The target is pyrimidine/purine nucleoside phosphorylase from Nitrosomonadales.

Target sequence (residues written without a prefix): MSDRIDNVSVGKKANVFFDGKCVSHSVFFPDGSRKTVGVVLPHSKLTFNVGTPELMEISGGTCQVRIAGESGFKTYAEGSSFSVAANGSFDIHTDADAVHYVCSFG

Starting antibody Fv (heavy chain H:, light chain L:, each numbered sequentially): VH: QVQLQQPGAELVRPGASVKLSCKASGYTFDEYNINWFKQRPDQGLEWIGRIIIVYNTVHYNQKFKDKAILTVDRSSSTAYMQLSSLTSEDSAVYYCTRDQEGAHIKIDLGYWGQGTSVTVSS VL: DVVMTQTPLSLPVSLGDQASISCRSSQTVVNELGYSDLHWYLQKPGQSPKLLIYKVSYRVSGVPDRFSGSGSGTDFTLKISRVEAEDLGVYFCSQDDKGRYTFGGGTKLEIK

Predicted complex (target, then binder):
């Protein structure tokens, strides 16, 4: 797994959520698809709602995630991922370290 | 609020060309692709093509490759489709649509213009 | 191209009836995340198509729960449990395998 995404266009204006506790940039691929690359700041407890399905790949740090409809929180560290179904939601909690991610939509 | 504005009607003669417009507002224009569809009366919808605005590249349905040209003007947030060598088979309603999803927090519902009715008559 | 076959072409009903519309694809339409890219639209006269259900079974916000979608593989169904006057119009199924869209021929839901 590469530390970089190559051959993309990057949106200069960031996506800012929850007063800056989560920040991401959109990246655009030549085939017309899009992902976001983002960070959840330390000591954050955030709830996200989604429309279309999302795949969240953790690229740095460790977080606790509770996906709506599943029991309890689970730990996701660098190299792990979780999926959120259409119209779903998830809670994400971070501790001392920021959590880095790539989000795919589909 | 997201809007895609299209003129209501175009009356054109056989053999001519027409350039249809689709003016977008309410979002960052080049972050989303624009698709075009054709609908003839009592017929299903046909996909004409998609312009990937960030890269200024177009993917066409092979059926329409010699019929349609998709372009954009980023400064006016407007997508265009030029149809050439018009025949009665080109008489239809043409729609533009936005097909990409928004960020995590908000559901993106897909947005359609109101359509432009093109009538080709002698 | 993926061919979408929709039946029936015309569906006369009385208000309050249950309606069922079938859509069959010539191949599976599963995307890279494992969801079927099968969608349902309603088009009323003089209007653009409006998305009702996406990815087989997910209702768009504001769509009444009397609309339900189901199916898997290549066979999909839209059901309306109790038809109301506002439900009349032409229904289309669609798919967008690898960004290439195709539509069913439509089903006209109309009063007997």
């Amino acid at each position: 797994m590469s530390d970089r995404i190559d051959n993309v266009s990057v949106g200069k204006k960031a996506n800012v959520f929850f007063d800056g506790k989560c920040v991401s940039h959109s990246v655009f691929f030549p085939d017309g698809s899009r992902k976001t690359v983002g960070v959840v700041l330390p000591h954050s407890k955030l709830t996200f709602n989604v429309g279309t399905p999302e795949l969240m790949e953790i690229s740095g740090g460790t977080c606790q995630v509770r996906i709506a409809g599943e029991s309890g929180f689970k730990t996701y560290a660098e190299g792990s991922s979780f999926s959120v179904a259409a119209n779903g939601s998830f809670d994400i909690h971070t501790d001392a370290d920021a959590v880095h991610y790539v989000c795919s939509f589909g | 609020q997201v809007q895609l504005q299209q003129p209501g009607a175009e009356l054109v003669r056989p053999g001519a060309s027409v350039k249809l417009s689709c003016k977008a507002s309410g979002y960052t224009f080049d972050e989303y692709n624009i698709n075009w569809f054709k609908q003839r009366p009592d017929q299903g919808l046909e996909w004409i093509g998609r312009i990937i605005i960030v890269y200024n590249t177009v993917h066409y349905n092979q059926k329409f490759k010699d019929k349609a040209i998709l372009t954009v003007d980023r400064s006016s947030s407007t997508a265009y489709m030029q149809l050439s060598s018009l025949t009665s088979e080109d008489s239809a309603v043409y729609y533009c649509t936005r097909d990409q999803e928004g960020a995590h927090i908000k559901i993106d519902l897909g947005y359609w213009g109101q359509g432009t009715s093109v009538t080709v008559s002698s | 191209d993926v061919v979408m076959t929709q039946t029936p072409l015309s569906l006369p009903v009385s208000l309050g009836d249950q309606a069922s519309i079938s859509c069959r694809s010539s191949q599976t339409v599963v995307n890279e995340l494992g969801y079927s890219d099968l969608h349902w639209y309603l088009q009323k006269p003089g209007q653009s198509p409006k998305l009702l259900i996406y990815k087989v079974s997910y209702r768009v916000s504001g769509v009444p729960d009397r609309f339900s979608g189901s199916g898997s593989g290549t066979d999909f169904t839209l059901k309306i449990s109790r038809v109301e006057a506002e439900d009349l119009g032409v229904y289309f199924c669609s798919q967008d395998d690898k960004g290439r869209y195709t539509f069913g021929g439509g089903t006209k839901l109309e009063i007997k």

All structures here are computed, and every change in binding reflects a prediction for that variant rather than a measurement.

## Candidate 1

H:I52Q/L:Y58F seems to diminish predicted affinity sharply. In the parent sequence, H:I52 in CDR-H2 rests against the target's D31 and G32, and L:Y58 in CDR-L2 against A86. The variant cannot be placed reliably on the target. One edit makes a greasy side chain polar and the other removes a hydroxyl; either could be responsible.

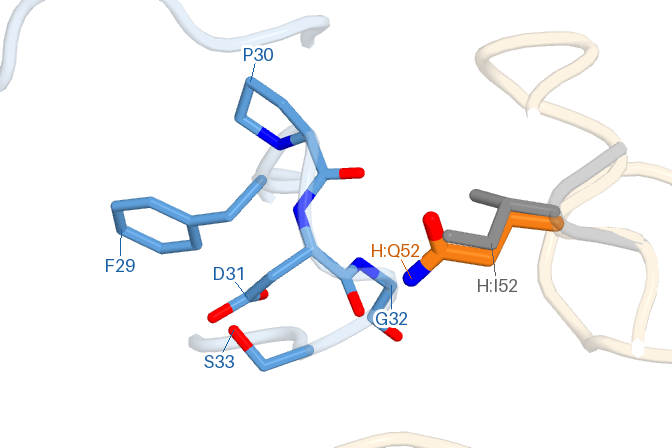
H:I52Q near F29 through S33, laid onto the parent's pose, with the old side chain gray, the new one orange and target residues blue. Only one of the repeated predictions is pictured each time, with dashes for its possible hydrogen bonds; the text counts only contacts that most of the models share.

## Candidate 2

H:I105V, compared with the parent sequence, produces tighter predicted binding. The isoleucine in CDR-H3 only grazes N49, whereas the valine forms a main-chain hydrogen bond with the backbone of G51. Since that bond uses no side-chain atoms, the smaller residue probably helps by letting the loop settle closer. The edit is carried forward.

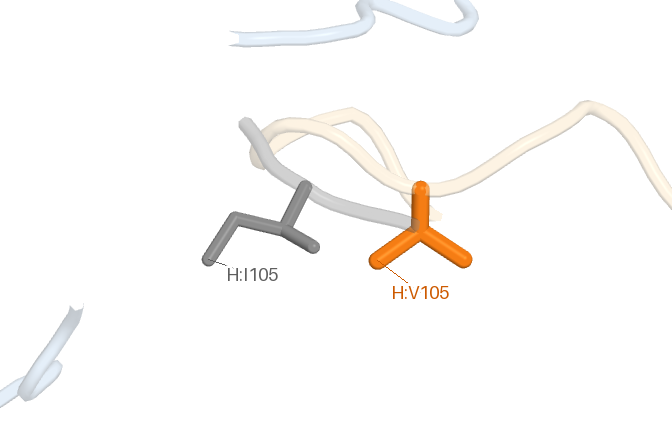
H:I105V, with the old binder laid onto the new pose and no target residue close enough to draw.

## Candidate 3

With H:Y55K/L:L33N/L:Y35W, the prediction is that binding suffers badly. H:Y55 normally hydrogen-bonds to the backbone of S9 and F28 and lies along F28, F29 and P30. In CDR-L1, L:L33 touches L55, F105 and G106, while L:Y35 touches P53 and A85. No dependable pose emerges. Putting lysine and asparagine against largely nonpolar surfaces is a plausible cost, though the tryptophan may contribute too.

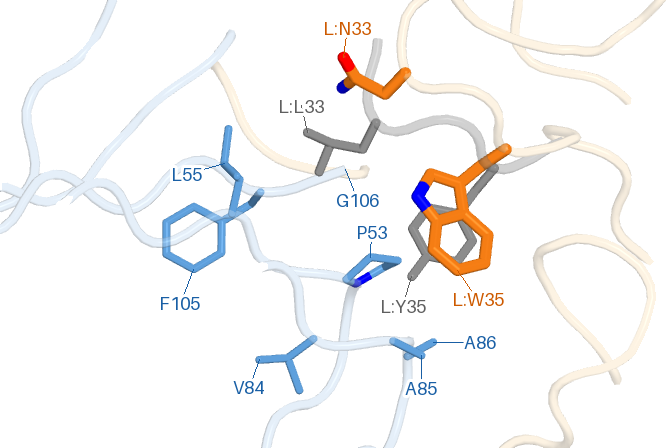
L:L33N/L:Y35W laid onto the parent's pose, near P53, L55, A85 and F105.

## Candidate 4

Taken on its own, H:E31F appears to strongly disfavor binding in the model. The glutamate in CDR-H1 lies against F28, which would seem a natural partner for an aromatic ring, yet the variant has no credible bound arrangement. The contacts do not explain this result.

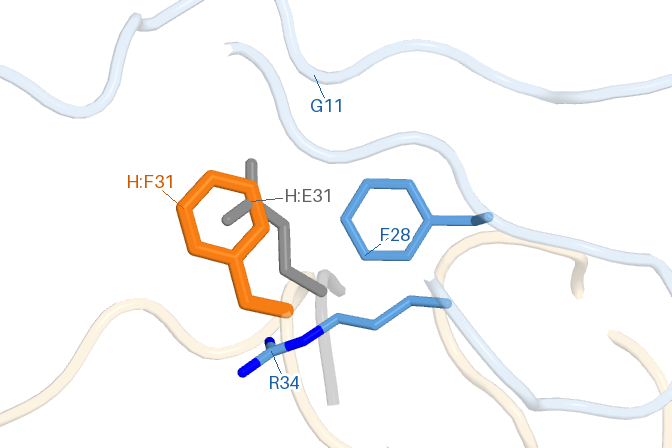
H:E31F laid onto the parent's pose, near G11, F28 and R34.

## Candidate 5

Predicted affinity after H:Y55N/H:I107F stands far below that of the parent sequence. Asparagine can hydrogen-bond, but it lacks the reach and flat face that H:Y55 offers F28 through P30. Phenylalanine also adds bulk where H:I107 meets G51. With the pose uncertain, both explanations remain open.

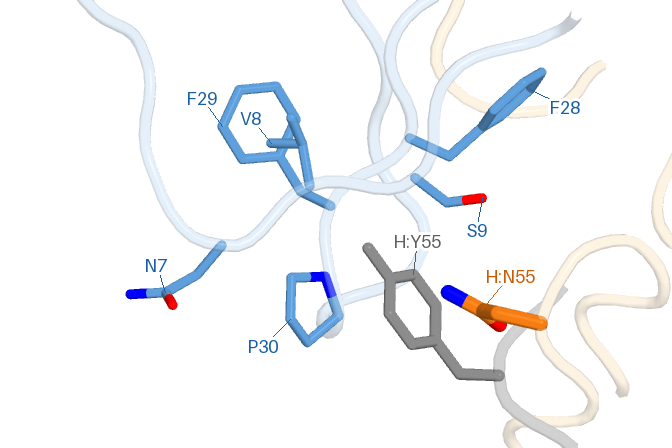
H:Y55N laid onto the parent's pose, near S9, F28, F29 and P30.

## Candidate 6

H:V54P/H:V105H seems to cut modelled affinity severely, and the complex can no longer be predicted with confidence. H:V54 leans on F28, and proline could distort CDR-H2 right beside H:Y55. Histidine is larger than H:V105 and might hinder the backbone's approach to G51.

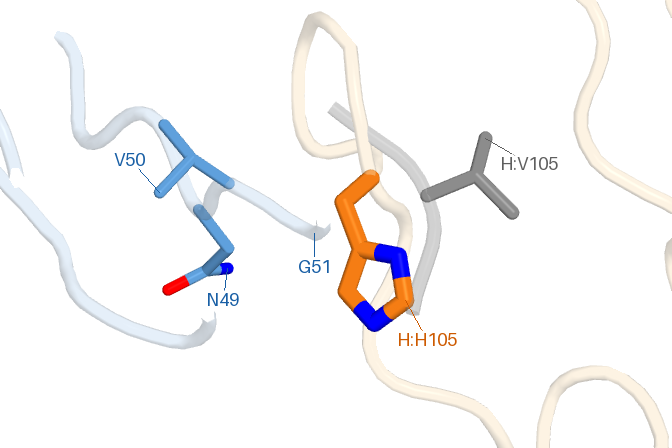
H:V105H near N49, V50 and G51.

## Candidate 7

Compared with the parent sequence, H:K106P/L:L33F produces much tighter predicted binding. The phenylalanine keeps leucine's contacts with L55, F105 and G106 and extends to P53, E54 and S104. L:Y35 gains packing and a hydrogen bond to the backbone of A86, and L:Y54 bonds to the backbone of G51 while losing touch with T52.

A broad ring seems well suited to covering these neighboring strands. H:P106 only brushes G51, as the lysine did, though it may stiffen CDR-H3. This candidate cannot separate the edits, and both are kept.

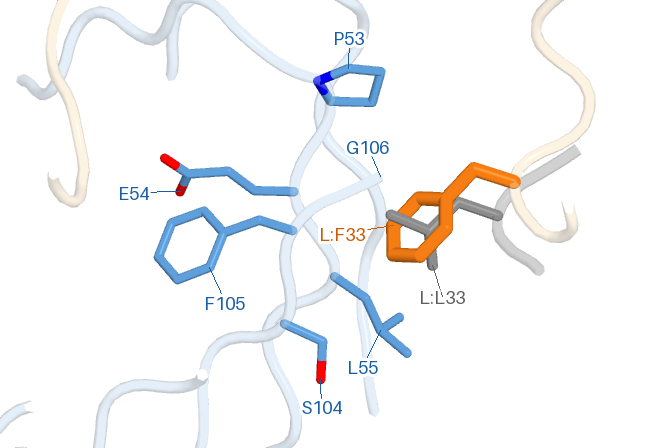
L:L33F near P53 through L55 and S104 through G106.

## Candidate 8

For H:E101T/H:A103V/L:F33L, the verdict is a large predicted loss of binding. Leucine retains only a faint touch on L55, and H:V103 has less contact with F105 than the alanine did. H:T101, like the glutamate, hardly reaches R34. The hydrogen bond from the H:H104 backbone to E54 also disappears, along with L:Y35's hold on A86, which suggests a loosening that spreads beyond the edited sites.

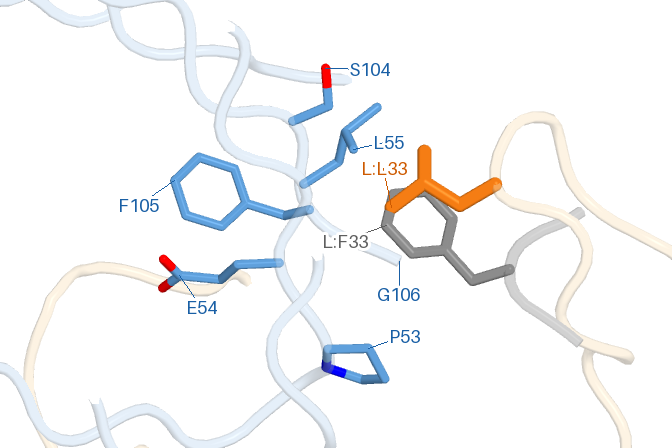
L:F33L near P53, E54, L55 and F105.

## Candidate 9

Taken together, H:E31Y/L:F33L appears to strongly disfavor modelled binding. The tyrosine actually adds contacts, packing against G11 as well as F28 and hydrogen-bonding to the backbone of K12 and K13. Leucine, however, gives up P53 and E54, and L:Y35 again lets go of A86. That recurring loss points toward the missing L:F33 ring, without clearing the tyrosine.

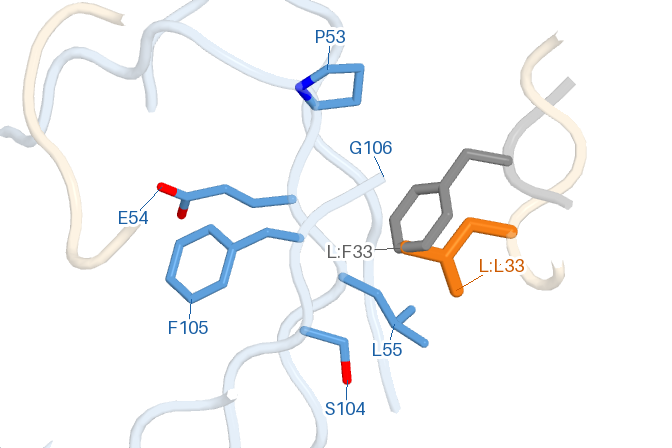
L:F33L beside P53 through L55 and S104 through G106.

## Candidate 10

After H:E31Y/L:Y35W, expected affinity stands well below that of the parent sequence, and no trustworthy pose is found. L:Y35 sits against P53 and A86 and bonds to the A86 backbone. Tryptophan is wider and has no hydroxyl, so it may fit poorly there. Both edits have now appeared in other losing combinations, so neither can be singled out.

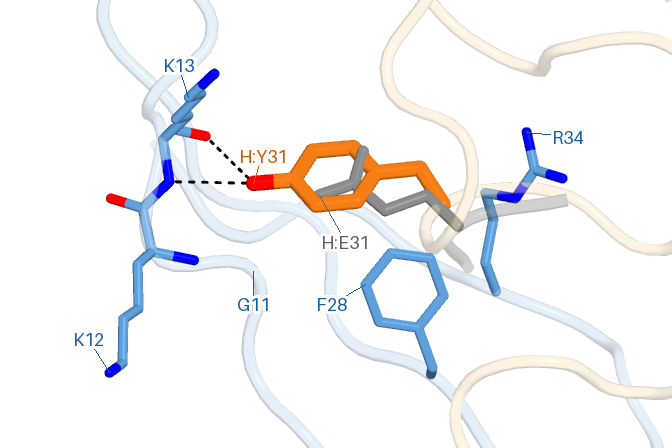
H:E31Y near G11, K12, K13 and F28.

## Candidate 11

H:R50P/L:Y54W seems to leave predicted affinity intact. H:R50 has only a glancing contact with D31; proline has no steady contact, and H:H59 now meets D31. At framework position L:54, tryptophan trades the hydrogen bond to G51 for added packing on T52. These changes may roughly cancel, and the parent sequence stays.

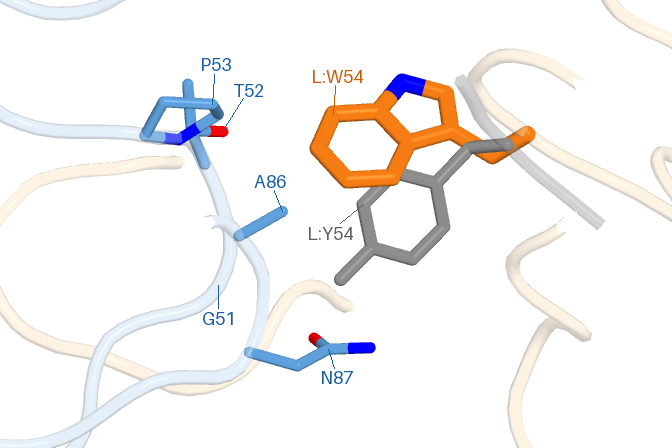
L:Y54W near G51, T52, P53 and A86.

## Candidate 12

H:I107F/L:F33Y, set against the parent sequence, produces far looser predicted binding. H:F107 contacts T52 instead of G51. L:Y33 keeps L55, S104 and G106 but loses P53, E54 and F105. The H:H104 backbone bond to E54 and L:Y35's contacts with A86 go as well. The extra hydroxyl may keep the ring from seating, although the bulkier CDR-H3 residue could also shift the interface.

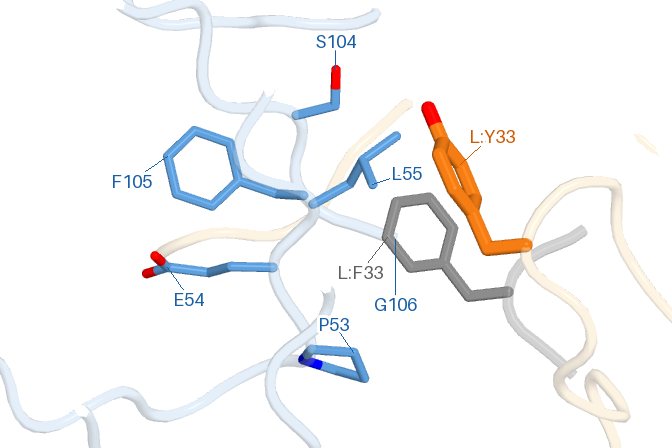
L:F33Y near P53, E54, L55 and F105.

## Candidate 13

The prediction for H:E31F/H:A103D is that it helps binding. H:F31 lies against G11 and F28, while H:D103 contacts F17 in place of alanine's F105. H:Y55 adds a hydrogen bond to S9, and L:Y54 bonds to the backbone of N87.

H:E31F alone fared badly in candidate 4, so its effect presumably depends on context, whether the aspartate or the edits adopted since. Both edits join the parent sequence.

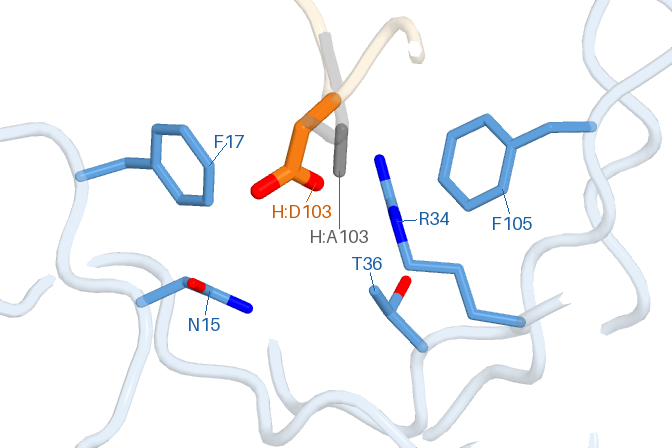
H:A103D near F17, R34, T36 and F105.

## Candidate 14

As a pair, H:I52D/L:Y58F appears to heavily disfavor binding in the model, leaving the pose unresolved. Aspartate puts a negative charge where H:I52 touches G32 and the acidic D31, which could be repulsive. However, L:Y58, now against A86 and N87, loses its hydroxyl just as in candidate 1, and that shared edit could explain both results.

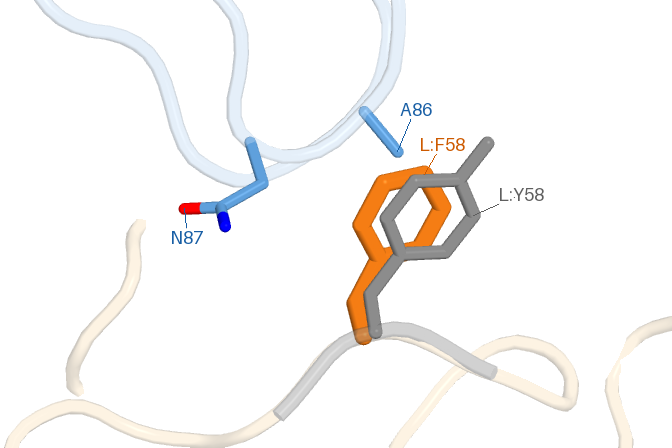
L:Y58F laid onto the parent's pose, near A86 and N87.

## Candidate 15

Predicted affinity after H:I52R/H:E101W/H:L109K stands above that of the parent sequence. Arginine keeps the G32 contact and hydrogen-bonds to the backbone of F29, P30 and S33, although H:N33 loses its bond to G32. A long side chain rich in hydrogen-bond donors suits the exposed carbonyls of such a turn.

Where H:E101 scarcely reached R34, tryptophan spreads across S26, F28, R34, T36 and F105, likely covering an unused part of the sheet. Position H:109 makes no lasting target contact before or after. All three edits are carried forward.

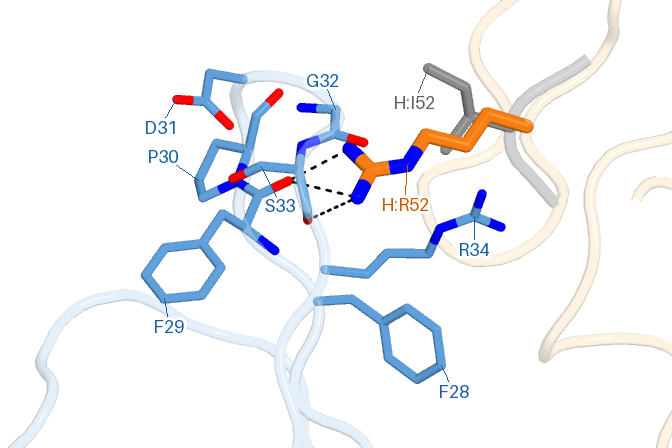
H:I52R beside F28 through R34.

## Candidate 16

H:V54F/H:W101E seems to diminish modelled affinity. Glutamate forms a salt bridge with R34 but surrenders tryptophan's broad packing. H:F54 reaches S9 as well as F28, while H:Y55 loses its bonds to S9 and takes over from H:R52 in bonding to the F29 backbone. The salt bridge may be a poor exchange for the ring, and phenylalanine may also crowd its CDR-H2 neighbors.

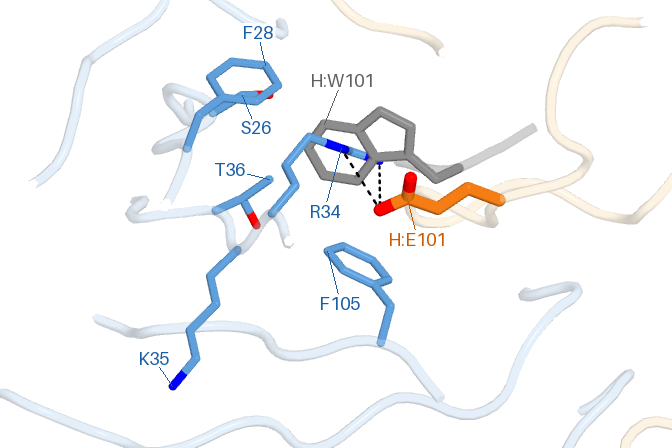
H:W101E near S26, F28, R34, T36 and F105.

## Candidate 17

Relative to the parent sequence, H:N33D/H:D103S/H:H104N produces much looser predicted binding, with no reliable pose. H:N33 is only marginally in contact with R34, but the other two are deeply engaged. H:D103 by now hydrogen-bonds to the target's S24, T36 and Y101. H:H104 nestles among F17, F48, M56 and F90 and bonds to E54 and Y101. Serine and asparagine probably cannot reproduce that combination of reach, shape and polarity.

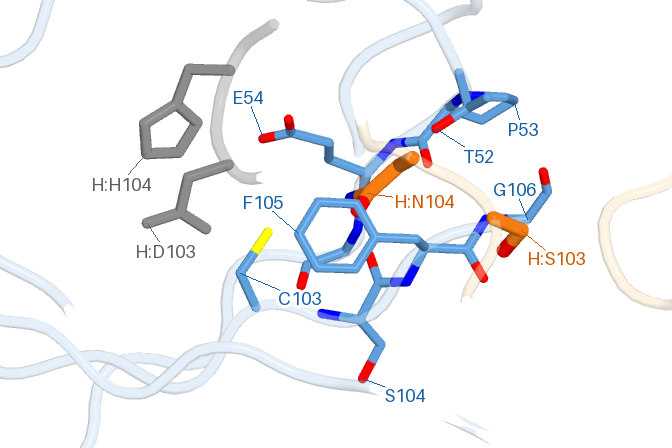
H:D103S/H:H104N laid onto the parent's pose, near E54, L55, C103 and F105.

## Candidate 18

On H:Y55W/L:F33L, the model's verdict is that binding is badly hurt, and the placement becomes uncertain. Tryptophan remains aromatic but may not preserve H:Y55's hydrogen bonds to S9 and F28. Leucine removes the ring covering P53 through L55 and S104 through G106. Since L:F33L features in other large losses, the tryptophan's own cost is unclear.

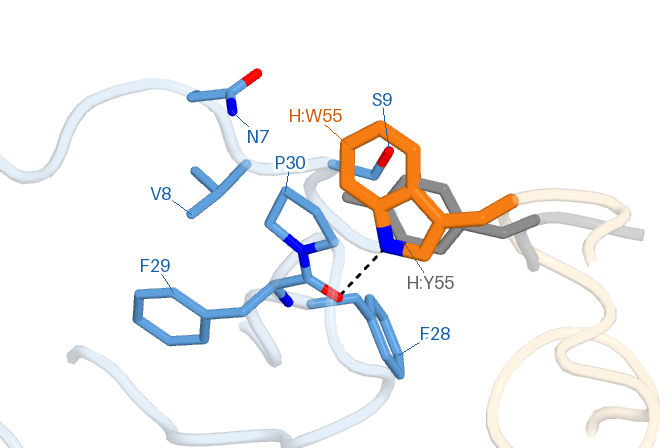
H:Y55W near S9, F28, F29 and P30.

## The resulting design

The best design is candidate 15, which carries H:E31F/H:I52R/H:E101W/H:A103D/H:I105V/H:K106P/H:L109K/L:L33F. It is predicted to bind far better than the starting antibody, with a confidently modelled interface.

Final sequence: VH: QVQLQQPGAELVRPGASVKLSCKASGYTFDFYNINWFKQRPDQGLEWIGRIRIVYNTVHYNQKFKDKAILTVDRSSSTAYMQLSSLTSEDSAVYYCTRDQWGDHVPIDKGYWGQGTSVTVSS VL: DVVMTQTPLSLPVSLGDQASISCRSSQTVVNEFGYSDLHWYLQKPGQSPKLLIYKVSYRVSGVPDRFSGSGSGTDFTLKISRVEAEDLGVYFCSQDDKGRYTFGGGTKLEIK

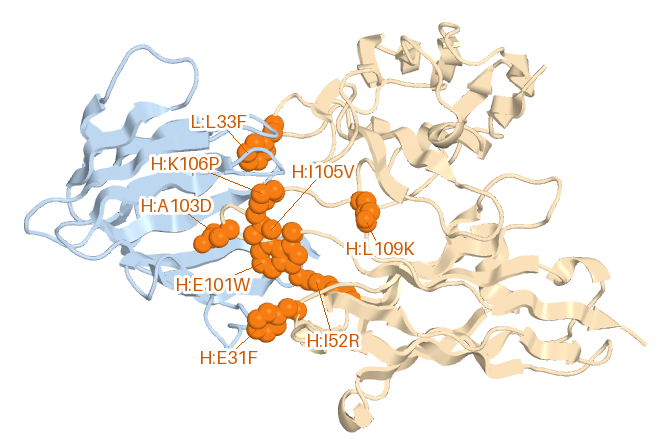
The whole final complex, with the target pale blue, the binder pale orange and side chains that differ from the start as orange spheres.

## What this target wants

The predictions favor a CDR-H3 that combines broad packing with well-placed polar groups. That means tryptophan at H:101 across the F28/R34/F105 surface, aspartate at H:103 toward the hydroxyls of S24, T36 and Y101, and histidine at H:104 between the hydrophobic residues and E54. H:D99 adds a salt bridge to R34. A compact valine at H:105, the only gain traced to a single edit, goes with backbone bonding to G51, and H:P106 and H:I107 continue the contact along that loop.

Around F28 and the following turn, the favored arrangement has H:V54 for packing, H:Y55 for both its ring and its hydrogen bonds, and H:R52 donating to the target backbone. H:F31 fits here too, but only in a suitable context.

On the light chain, the predictions favor phenylalanine at L:33 over P53 through L55 and the target's C terminus, with L:K55 bonding to G106 and the tyrosines L:Y35 and L:Y58 beside A86. L:54 appears to tolerate tyrosine or tryptophan.

The predictions argue against replacing H:Y55 or L:F33, shrinking H:W101, H:D103 or H:H104, enlarging H:V105, H:I107 or L:Y35, and removing the L:Y58 hydroxyl. These cautions all come from combined edits, so each marks a likely risk whose individual cost remains unknown.